Target, an integrase from Pseudomonadaceae (possibly a single domain of it): MLTRELNHKIHLYKSRGGKTSRKRAARRMLEFVEWCNCDAHQTGKKHVHKFFEAKEFAPSTARDYWYAIKMLWELMDRVGEPPKPERMKAYD

Starting antibody Fv: VH: EVKLVESGGDLVKPGGSLKLSCAASGFTFSDDWMSWVRQTPDKRLEWVATINESGIDKYYPDSVKGRFTISRDNAKNTLYLQMSSLKSEDTAMYYCARNDIDLYYAMDYWGQGTTVTVSS VL: DIELTQSPSSLTVTAGEKVTMSCKSSQSLYSSFMKKNLLTWYQQKPGQPPKLLIYWASTRYSGVPDRFTGSGSGRDFTLTISSVQAEDLAVYYCQNTLGDTDTFGAGTKLELK

This is the structural model for those sequences.
Amino acid sequence: MLTRELNHKIHLYKSRGGKTSRKRAARRMLEFVEWCNCDAHQTGKKHVHKFFEAKEFAPSTARDYWYAIKMLWELMDRVGEPPKPERMKAYD
Amino acid sequence: EVKLVESGGDLVKPGGSLKLSCAASGFTFSDDWMSWVRQTPDKRLEWVATINESGIDKYYPDSVKGRFTISRDNAKNTLYLQMSSLKSEDTAMYYCARNDIDLYYAMDYWGQGTTVTVSS
Amino acid sequence: DIELTQSPSSLTVTAGEKVTMSCKSSQSLYSSFMKKNLLTWYQQKPGQPPKLLIYWASTRYSGVPDRFTGSGSGRDFTLTISSVQAEDLAVYYCQNTLGDTDTFGAGTKLELK
């Protein structure tokens, strides 16, 4: 679930610059929040771990979702980064 | 060229229901968030509801939550406010307003308003 | 909820005078995301809907005369009219758009002698 303030920020984020990458990132943010089935501000490291465990994405897809969740954390004014899934590191 | 026209205001008894409409023109309605704001007889302004561009997400203050429903029909460029369980404190002039994304949702255009009177 | 306190409730002045009115917020209205203070001023003339005057505390909306100046930051904001004209007779409202609710001040009524 999205508070009005966070939804304002996501709407502005995906609308700026005309970039399809921002629209895709916003879609992934919303997918993560829907999967958690709670208010976005109540999602934390445990939800991120469980999301990646359940989804079992290929490494490049895991990286895309991780960056989307990282941006979602920034829009929520969080300090630090979400935990990185192990499969994402295959491209390091 | 932006134009917002409210309609549907009426005199109703407490406990009654009423549906307001706002016809929009002169902009891409489906791109913008919209709000209802009311002005009570003492001239105070009170935010009543906000709806996002798709119509999926809706937000209300506690004073109307559960009694009022904001909705939109993007094919008809029309915003709605369904009011139920009306109380005397709901008596007001009701305005629709556009929340401009470029102004970070400031209300840059308002309609002329429609009057709702809730009286025994 | 954020509370906005406007003062004075009314002003009576002579045309050409400088007027200043205050809007004080119970919380900071600074948005780190926008890097702006999300305080908006509206003008409402008798028998008309509110009109947008100033947004982001200090940016004049299109068509607003230079005599209108918004200032302040954080919790304390001021609207100044450098030389009041007859057409400036109105009630002036401040509004916050930070967070999950919109709140309006009670208004400052400007009258001319």

The site lay at the target's N-terminus, on a short loop and the helix after it. Binder residues carry H: or L: for the heavy or light chain and are numbered sequentially along each, while target residues have no prefix. All structures and binding outcomes here were computed, and none came from an assay.

In the starting model, Arg4 formed a salt bridge with L:Asp102 and hydrogen bonds with H:Thr50 and the CDR-L3 backbone. H:Trp33 lay against Arg4, Asn7, His8 and His11, and CDR-H3 covered His8, His11 and Leu12. Each mutant was made from and compared with the template, meaning the best design up to that point.

H:Y104W/L:D100N/L:D102G altered a tyrosine resting on His8 and Leu12, an aspartate hydrogen-bonded to the backbone of Arg4 and Glu5, and the aspartate paired with Arg4. The mutant underperformed the starting design by a wide margin in silico. No reliable pose emerged, so the missing salt bridge partner for Arg4 was only one plausible cause.

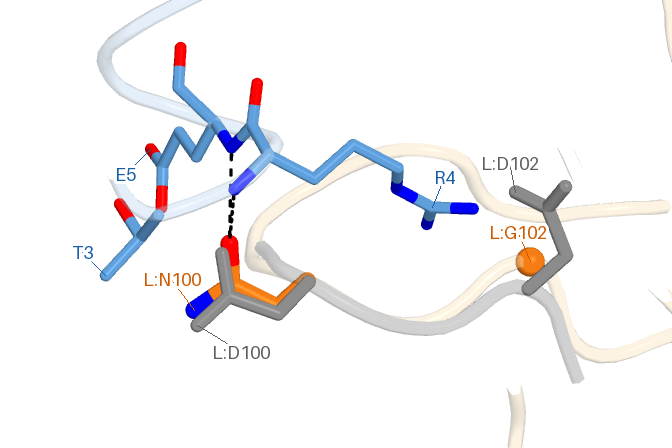
L:D100N/L:D102G near Thr3, Arg4 and Glu5, with old side chains in gray, new ones in orange and target residues in blue. Here and below, any dashes link polar atoms that lie close in one sampled model; the discussion ignores those that don't recur across predictions.

In H:Y104H/L:F33I/L:D100R, the same tyrosine and backbone-binding aspartate changed along with L:Phe33, which touched Lys9, Leu12 and Leu75. Predicted affinity was far lower, and the binder could not be placed with confidence. Arginine cannot accept hydrogen bonds as aspartate does and may have repelled Arg4, but its effect was not separable from the others.

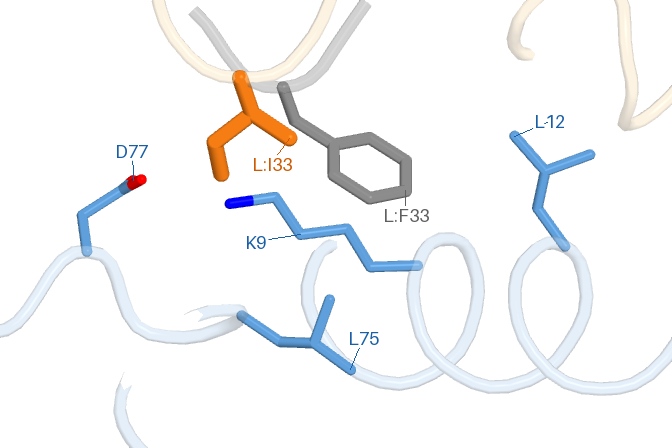
L:F33I overlaid on the template's pose, beside Lys9, Leu12, Leu75 and Asp77.

H:D100N/L:F33Y neutralized a CDR-H3 residue with no lasting target contact and added a hydroxyl to the ring on Lys9, Leu12 and Leu75. Predicted affinity was essentially unchanged, and the starting design remained the template. The tyrosine kept the same neighbors without forming a hydrogen bond, suggesting that its hydroxyl had little to offer in this pose.

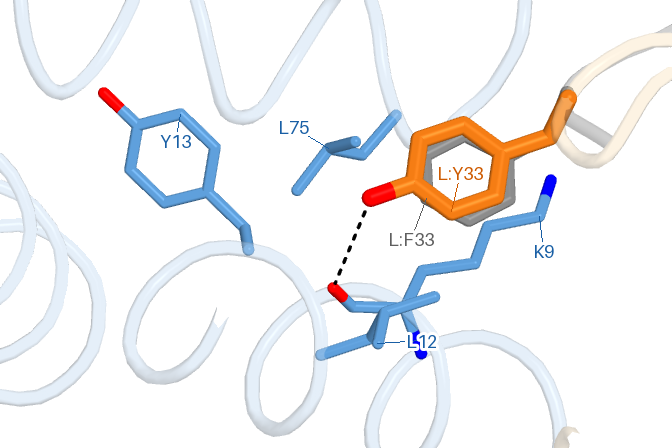
L:F33Y among Lys9, Leu12, Tyr13 and Leu75.

Next came H:E53L/L:T97S/L:G99P. H:Glu53 had lain against His11 and formed a salt bridge with Lys14, L:Thr97 had no regular partner, and L:Gly99 grazed Arg4 and Glu5. In silico, the mutant underperformed severely. With no dependable pose to inspect, the lost charge pair and a proline distorting CDR-L3 both remained possible explanations.

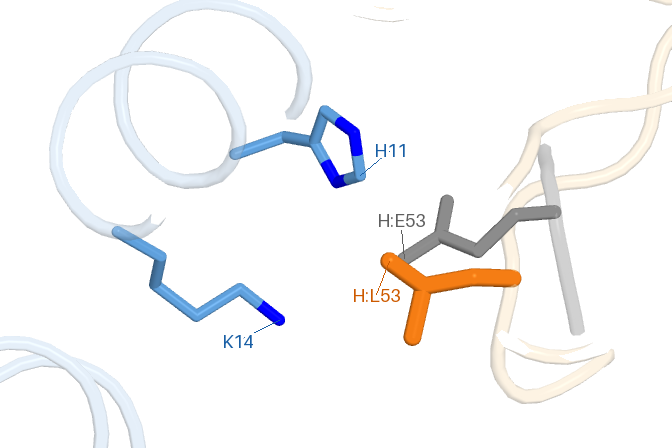
H:E53L beside His11 and Lys14.

H:I56S/H:D57F/L:L98V replaced an isoleucine without stable contacts, an aspartate hydrogen-bonded to Asn7 and a leucine that brushed Glu5. This mutant outperformed the starting design in silico and became the template. The pose shifted, with H:Phe57 settling against Met1, Leu2, Val33 and Glu34, and H:Ser56 against Glu34. New hydrogen bonds joined the H:Ile101 backbone to His8 and H:Asp102 to His11, while H:Trp33 left Arg4, His8 and His11. Covering a largely nonpolar patch with a phenyl ring probably helped, though the change was not tested alone.

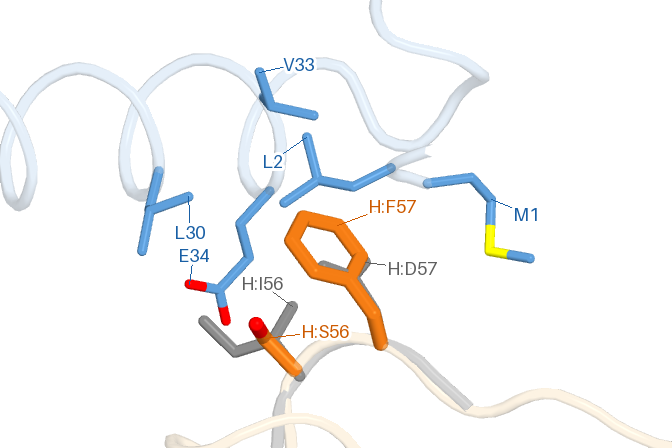
H:I56S/H:D57F with Met1, Leu2, Leu30, Val33 and Glu34, the old binder overlaid on the new pose.

H:D100N/H:A106P involved two CDR-H3 residues, neither in sustained contact with the target. Predicted affinity was higher, and both changes were carried forward. The new residues also stayed off the target, but H:Phe57 now reached Leu30 and H:Tyr104 lay against Glu5. Proline may have steadied the loop in a useful shape, although H:D100N could also have mattered in the shifted pose.

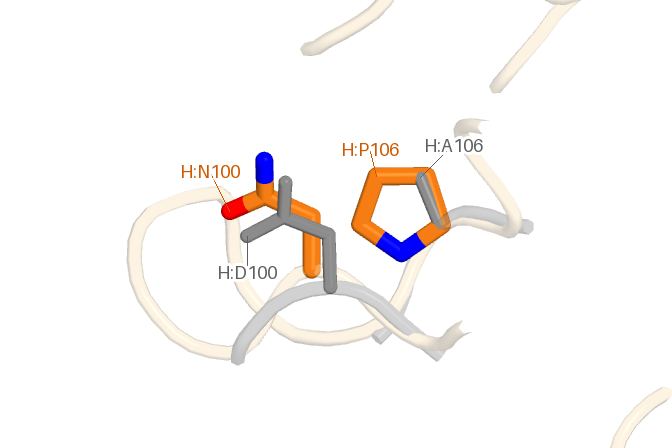
H:D100N/H:A106P, with no target residue near enough to be drawn.

H:S56K/H:Y105Q/L:T101Q changed the serine on Glu34, a threonine at the edge of Arg4, and H:Tyr105, which leaned on Arg4 and hydrogen-bonded to Asn7 and the backbone of Arg4 and His8. The result was a much lower predicted affinity. H:Lys56 formed a salt bridge with Glu34, but the binder moved, H:Phe57 lost Val33 and Glu34, and H:Gln105 merely rested on His8. The new charge pair apparently could not repay the lost packing and hydrogen bonds.

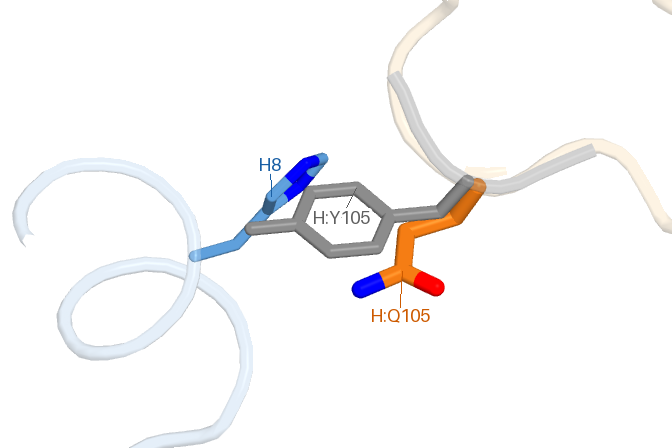
H:Y105Q beside His8, with the old binder superimposed on the new pose.

H:F57L/H:I101N/H:Y104N exchanged the phenylalanine in the nonpolar patch, the isoleucine on His11, and a tyrosine that lay along Arg4, Glu5 and His8 and bonded to the Glu5 backbone. The mutant greatly underperformed the template in silico and gave no trustworthy pose. Every change reduced the nonpolar surface available for packing, a likely collective cost.

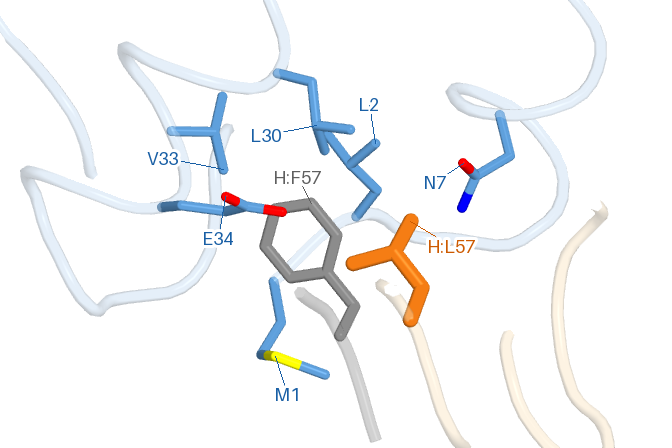
H:F57L with Met1, Leu2, Asn7, Leu30, Val33 and Glu34.

In H:F57P/H:Y59D, that phenylalanine changed together with a tyrosine hydrogen-bonded to the Leu2 backbone. Computed affinity was lower. The proline only skimmed Met1, and the aspartate found no lasting partner. H:Ser54 and H:Ser56 gained hydrogen bonds to Glu34, which seemingly did not make up for the missing rings.

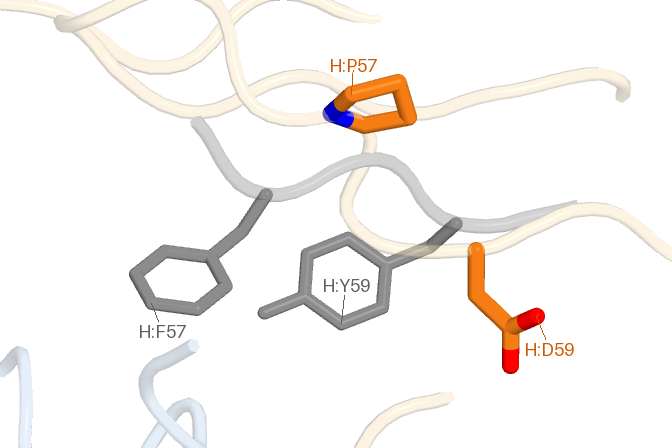
H:F57P/H:Y59D with the old binder overlaid on the new pose and no target residue close enough to draw.

L:F33K/L:D100Y replaced a ring that in this template touched Glu5, His8 and Lys9, and an aspartate that touched Thr3 and bonded to the Arg4 backbone. Predicted affinity fell steeply. The lysine formed salt bridges with Glu5 and Asp77, but lost His8 and sat near the like charge of Lys9. The tyrosine lay on Met1 and Thr3 without the backbone bond, and H:Ile101 lost its bond to His8. These losses probably outweighed the added salt bridges.

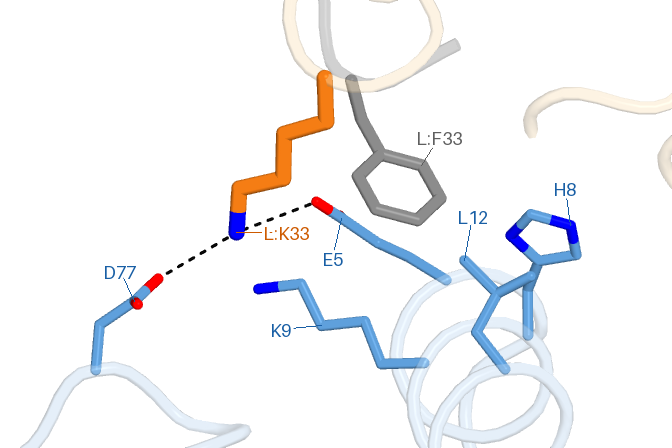
L:F33K among Glu5, His8, Lys9, Leu12 and Asp77.

H:F57N/L:D100E put an amide in place of the ring on the nonpolar patch and lengthened the aspartate at Thr3 and Arg4. The pair underperformed heavily in silico. In a shifted pose, H:Asn57 bonded to Asn7, as the original aspartate had, and H:Ser56 left Glu34. L:Glu100 made additional hydrogen bonds but brought its charge close to Glu5. Both the vacated patch and that repulsion may have contributed.

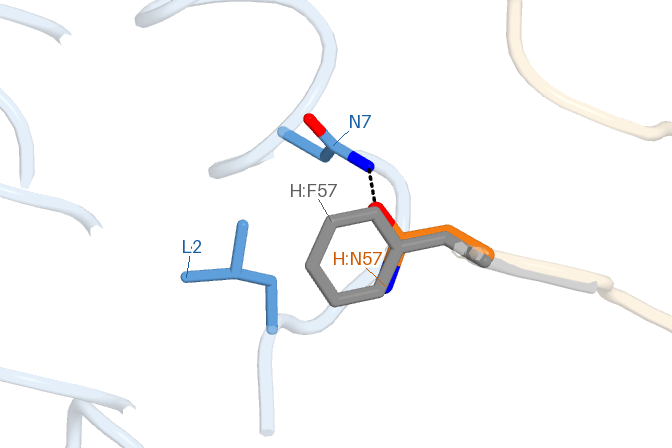
H:F57N near Leu2 and Asn7, with the old binder placed on the new pose.

H:I101L/H:Y105M altered the isoleucine at His8 and His11 and the tyrosine bonded to Arg4, Asn7 and His8. Predicted affinity came out lower than the template's. Leucine preserved the backbone bond to His8, whereas methionine lay against Arg4 and His8 with none of the tyrosine's hydrogen bonds. The pose moved and H:Phe57 lost Met1 and Val33, suggesting, as with H:Y105Q, that the tyrosine helped orient the binder.

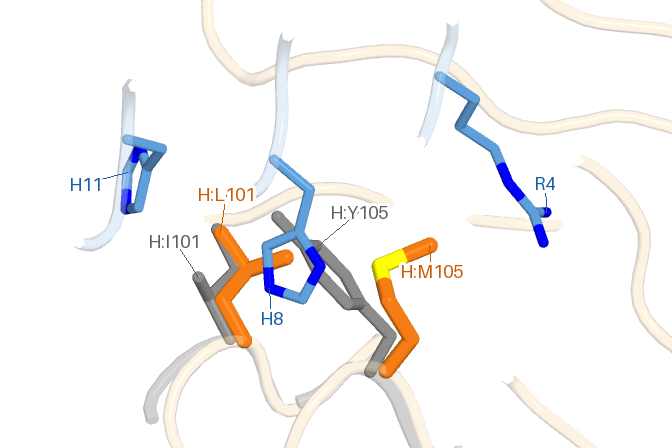
H:I101L/H:Y105M with Arg4, His8 and His11, the old binder overlaid on the new pose.

H:Y105D/L:M34S changed the same tyrosine and a methionine resting on His8. In silico it underperformed by a large margin, and no convincing pose was found. Both replacements were short and polar, and presumably could not fill the space against the helix.

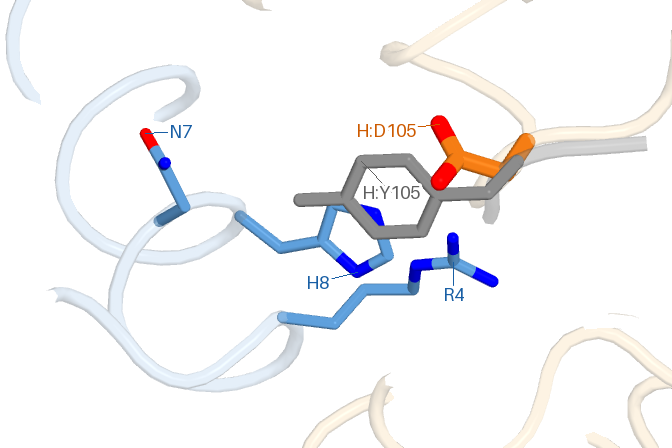
H:Y105D beside Arg4, Asn7 and His8.

H:Y105Q/L:F33K combined two changes seen earlier, at the hydrogen-bonding tyrosine and at the ring on Glu5, His8 and Lys9. Modelled affinity was far lower. The pose was too uncertain to supply contacts, but the outcome fitted a preference for aromatic side chains around His8.

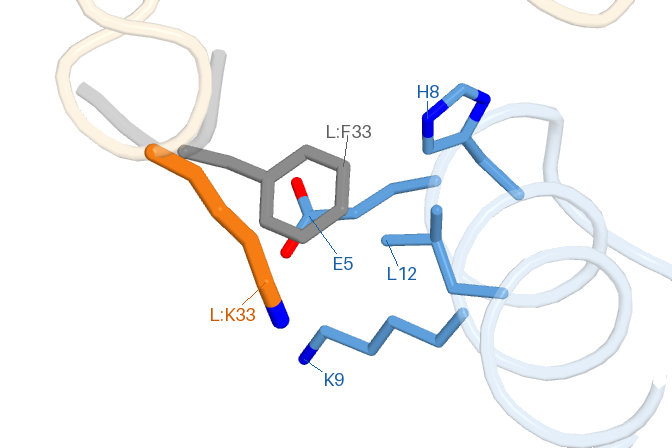
L:F33K superimposed on the template's pose, with Glu5, His8, Lys9 and Leu12.

H:Y59M/L:F33Y/L:D100E changed that ring along with the residues bonded to the backbone of Leu2 and Arg4. This mutant underperformed in silico. L:Tyr33 added a hydrogen bond to His8 and L:Glu100 kept the Arg4 backbone bond, but H:Met59 gave up Leu2 and lay on Arg4. H:Phe57 lost Met1 and Leu30, and H:Ser56 lost Glu34. A loosened CDR-H2 was a likely cause, though the longer glutamate could not be ruled out.

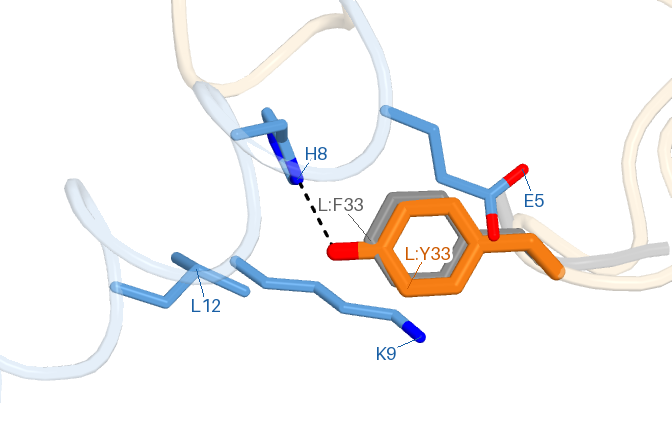
L:F33Y beside Glu5, His8, Lys9 and Leu12.

L:F33Y/L:G99T paired the same change to the ring on Glu5, His8 and Lys9 with one at a glycine that only grazed Arg4. Predicted affinity was higher, making this the new template. L:Tyr33 again kept the ring's packing and bonded to His8, the L:Thr99 backbone bonded to Arg4, and L:Asp100 closed in on Arg4. H:Ile101 traded its hydrogen bond to His8 for packing. Either change, or both, may have helped by adding polar contacts while CDR-H2 stayed seated.

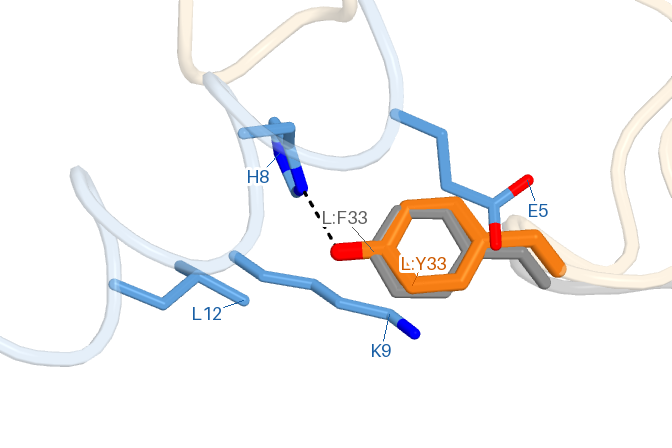
L:F33Y with Glu5, His8, Lys9 and Leu12 around it.

L:T99W/L:D100Y enlarged the threonine whose backbone bonded to Arg4 and the aspartate that held the Arg4 backbone. The mutant underperformed the template in silico. Tryptophan retained the main-chain bond, but tyrosine again lay on Met1 and Thr3 and made no bond to Arg4. That loss, shared with the earlier L:D100Y mutant, offered the simplest explanation.

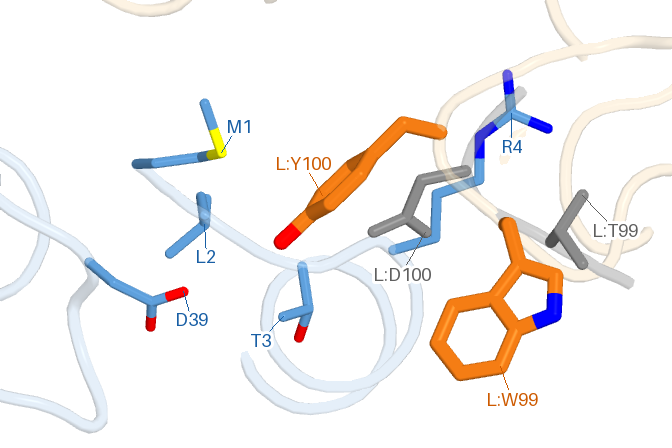
L:T99W/L:D100Y near Met1, Leu2, Thr3, Arg4 and Asp39.

The best design overall was the template established by L:F33Y/L:G99T: VH: EVKLVESGGDLVKPGGSLKLSCAASGFTFSDDWMSWVRQTPDKRLEWVATINESGSFKYYPDSVKGRFTISRDNAKNTLYLQMSSLKSEDTAMYYCARNNIDLYYPMDYWGQGTTVTVSS VL: DIELTQSPSSLTVTAGEKVTMSCKSSQSLYSSYMKKNLLTWYQQKPGQPPKLLIYWASTRYSGVPDRFTGSGSGRDFTLTISSVQAEDLAVYYCQNTVTDTDTFGAGTKLELK

It carried H:I56S/H:D57F/H:D100N/H:A106P/L:F33Y/L:L98V/L:G99T. Its predicted affinity was far higher than the starting design's, and its interface was modelled with confidence.

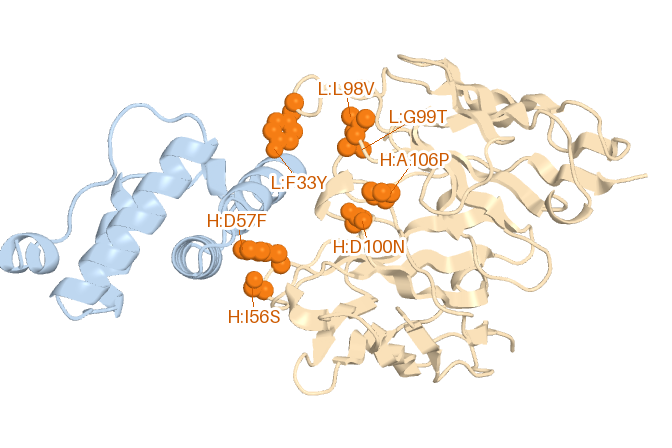
The whole final complex, with the target in pale blue, the binder in pale orange and side chains that differ from the start as orange spheres.

The predictions favored a binder that covered the nonpolar patch around Met1, Leu2, Leu30 and Val33 while hydrogen-bonding along the first helix. Because changes always came in groups, the preferences at single positions were inferred. Phenylalanine suited the patch at H:57, flanked by a small serine at H:56 and a tyrosine at H:59 that reached the Leu2 backbone. Along the helix, tyrosines at H:104, H:105 and L:33 supplied both packing and hydrogen bonds, with nonpolar H:Ile101 and L:Met34 against His8. Acidic side chains fitted at L:102 for the Arg4 charge, L:100 for the Arg4 backbone, H:102 for His11 and H:53 for Lys14. The CDR-L3 backbone at L:Thr97 and L:Thr99 also held Arg4, and H:Asn100 with H:Pro106 appeared to help indirectly.

The predictions disfavored mutants that removed the rings at H:57, H:59, H:105 or L:33, or replaced H:Tyr104 or L:Asp100, even with similar residues. Lysines that gained salt bridges to Glu5, Glu34 or Asp77 did not rescue mutants that had lost packing and backbone hydrogen bonds.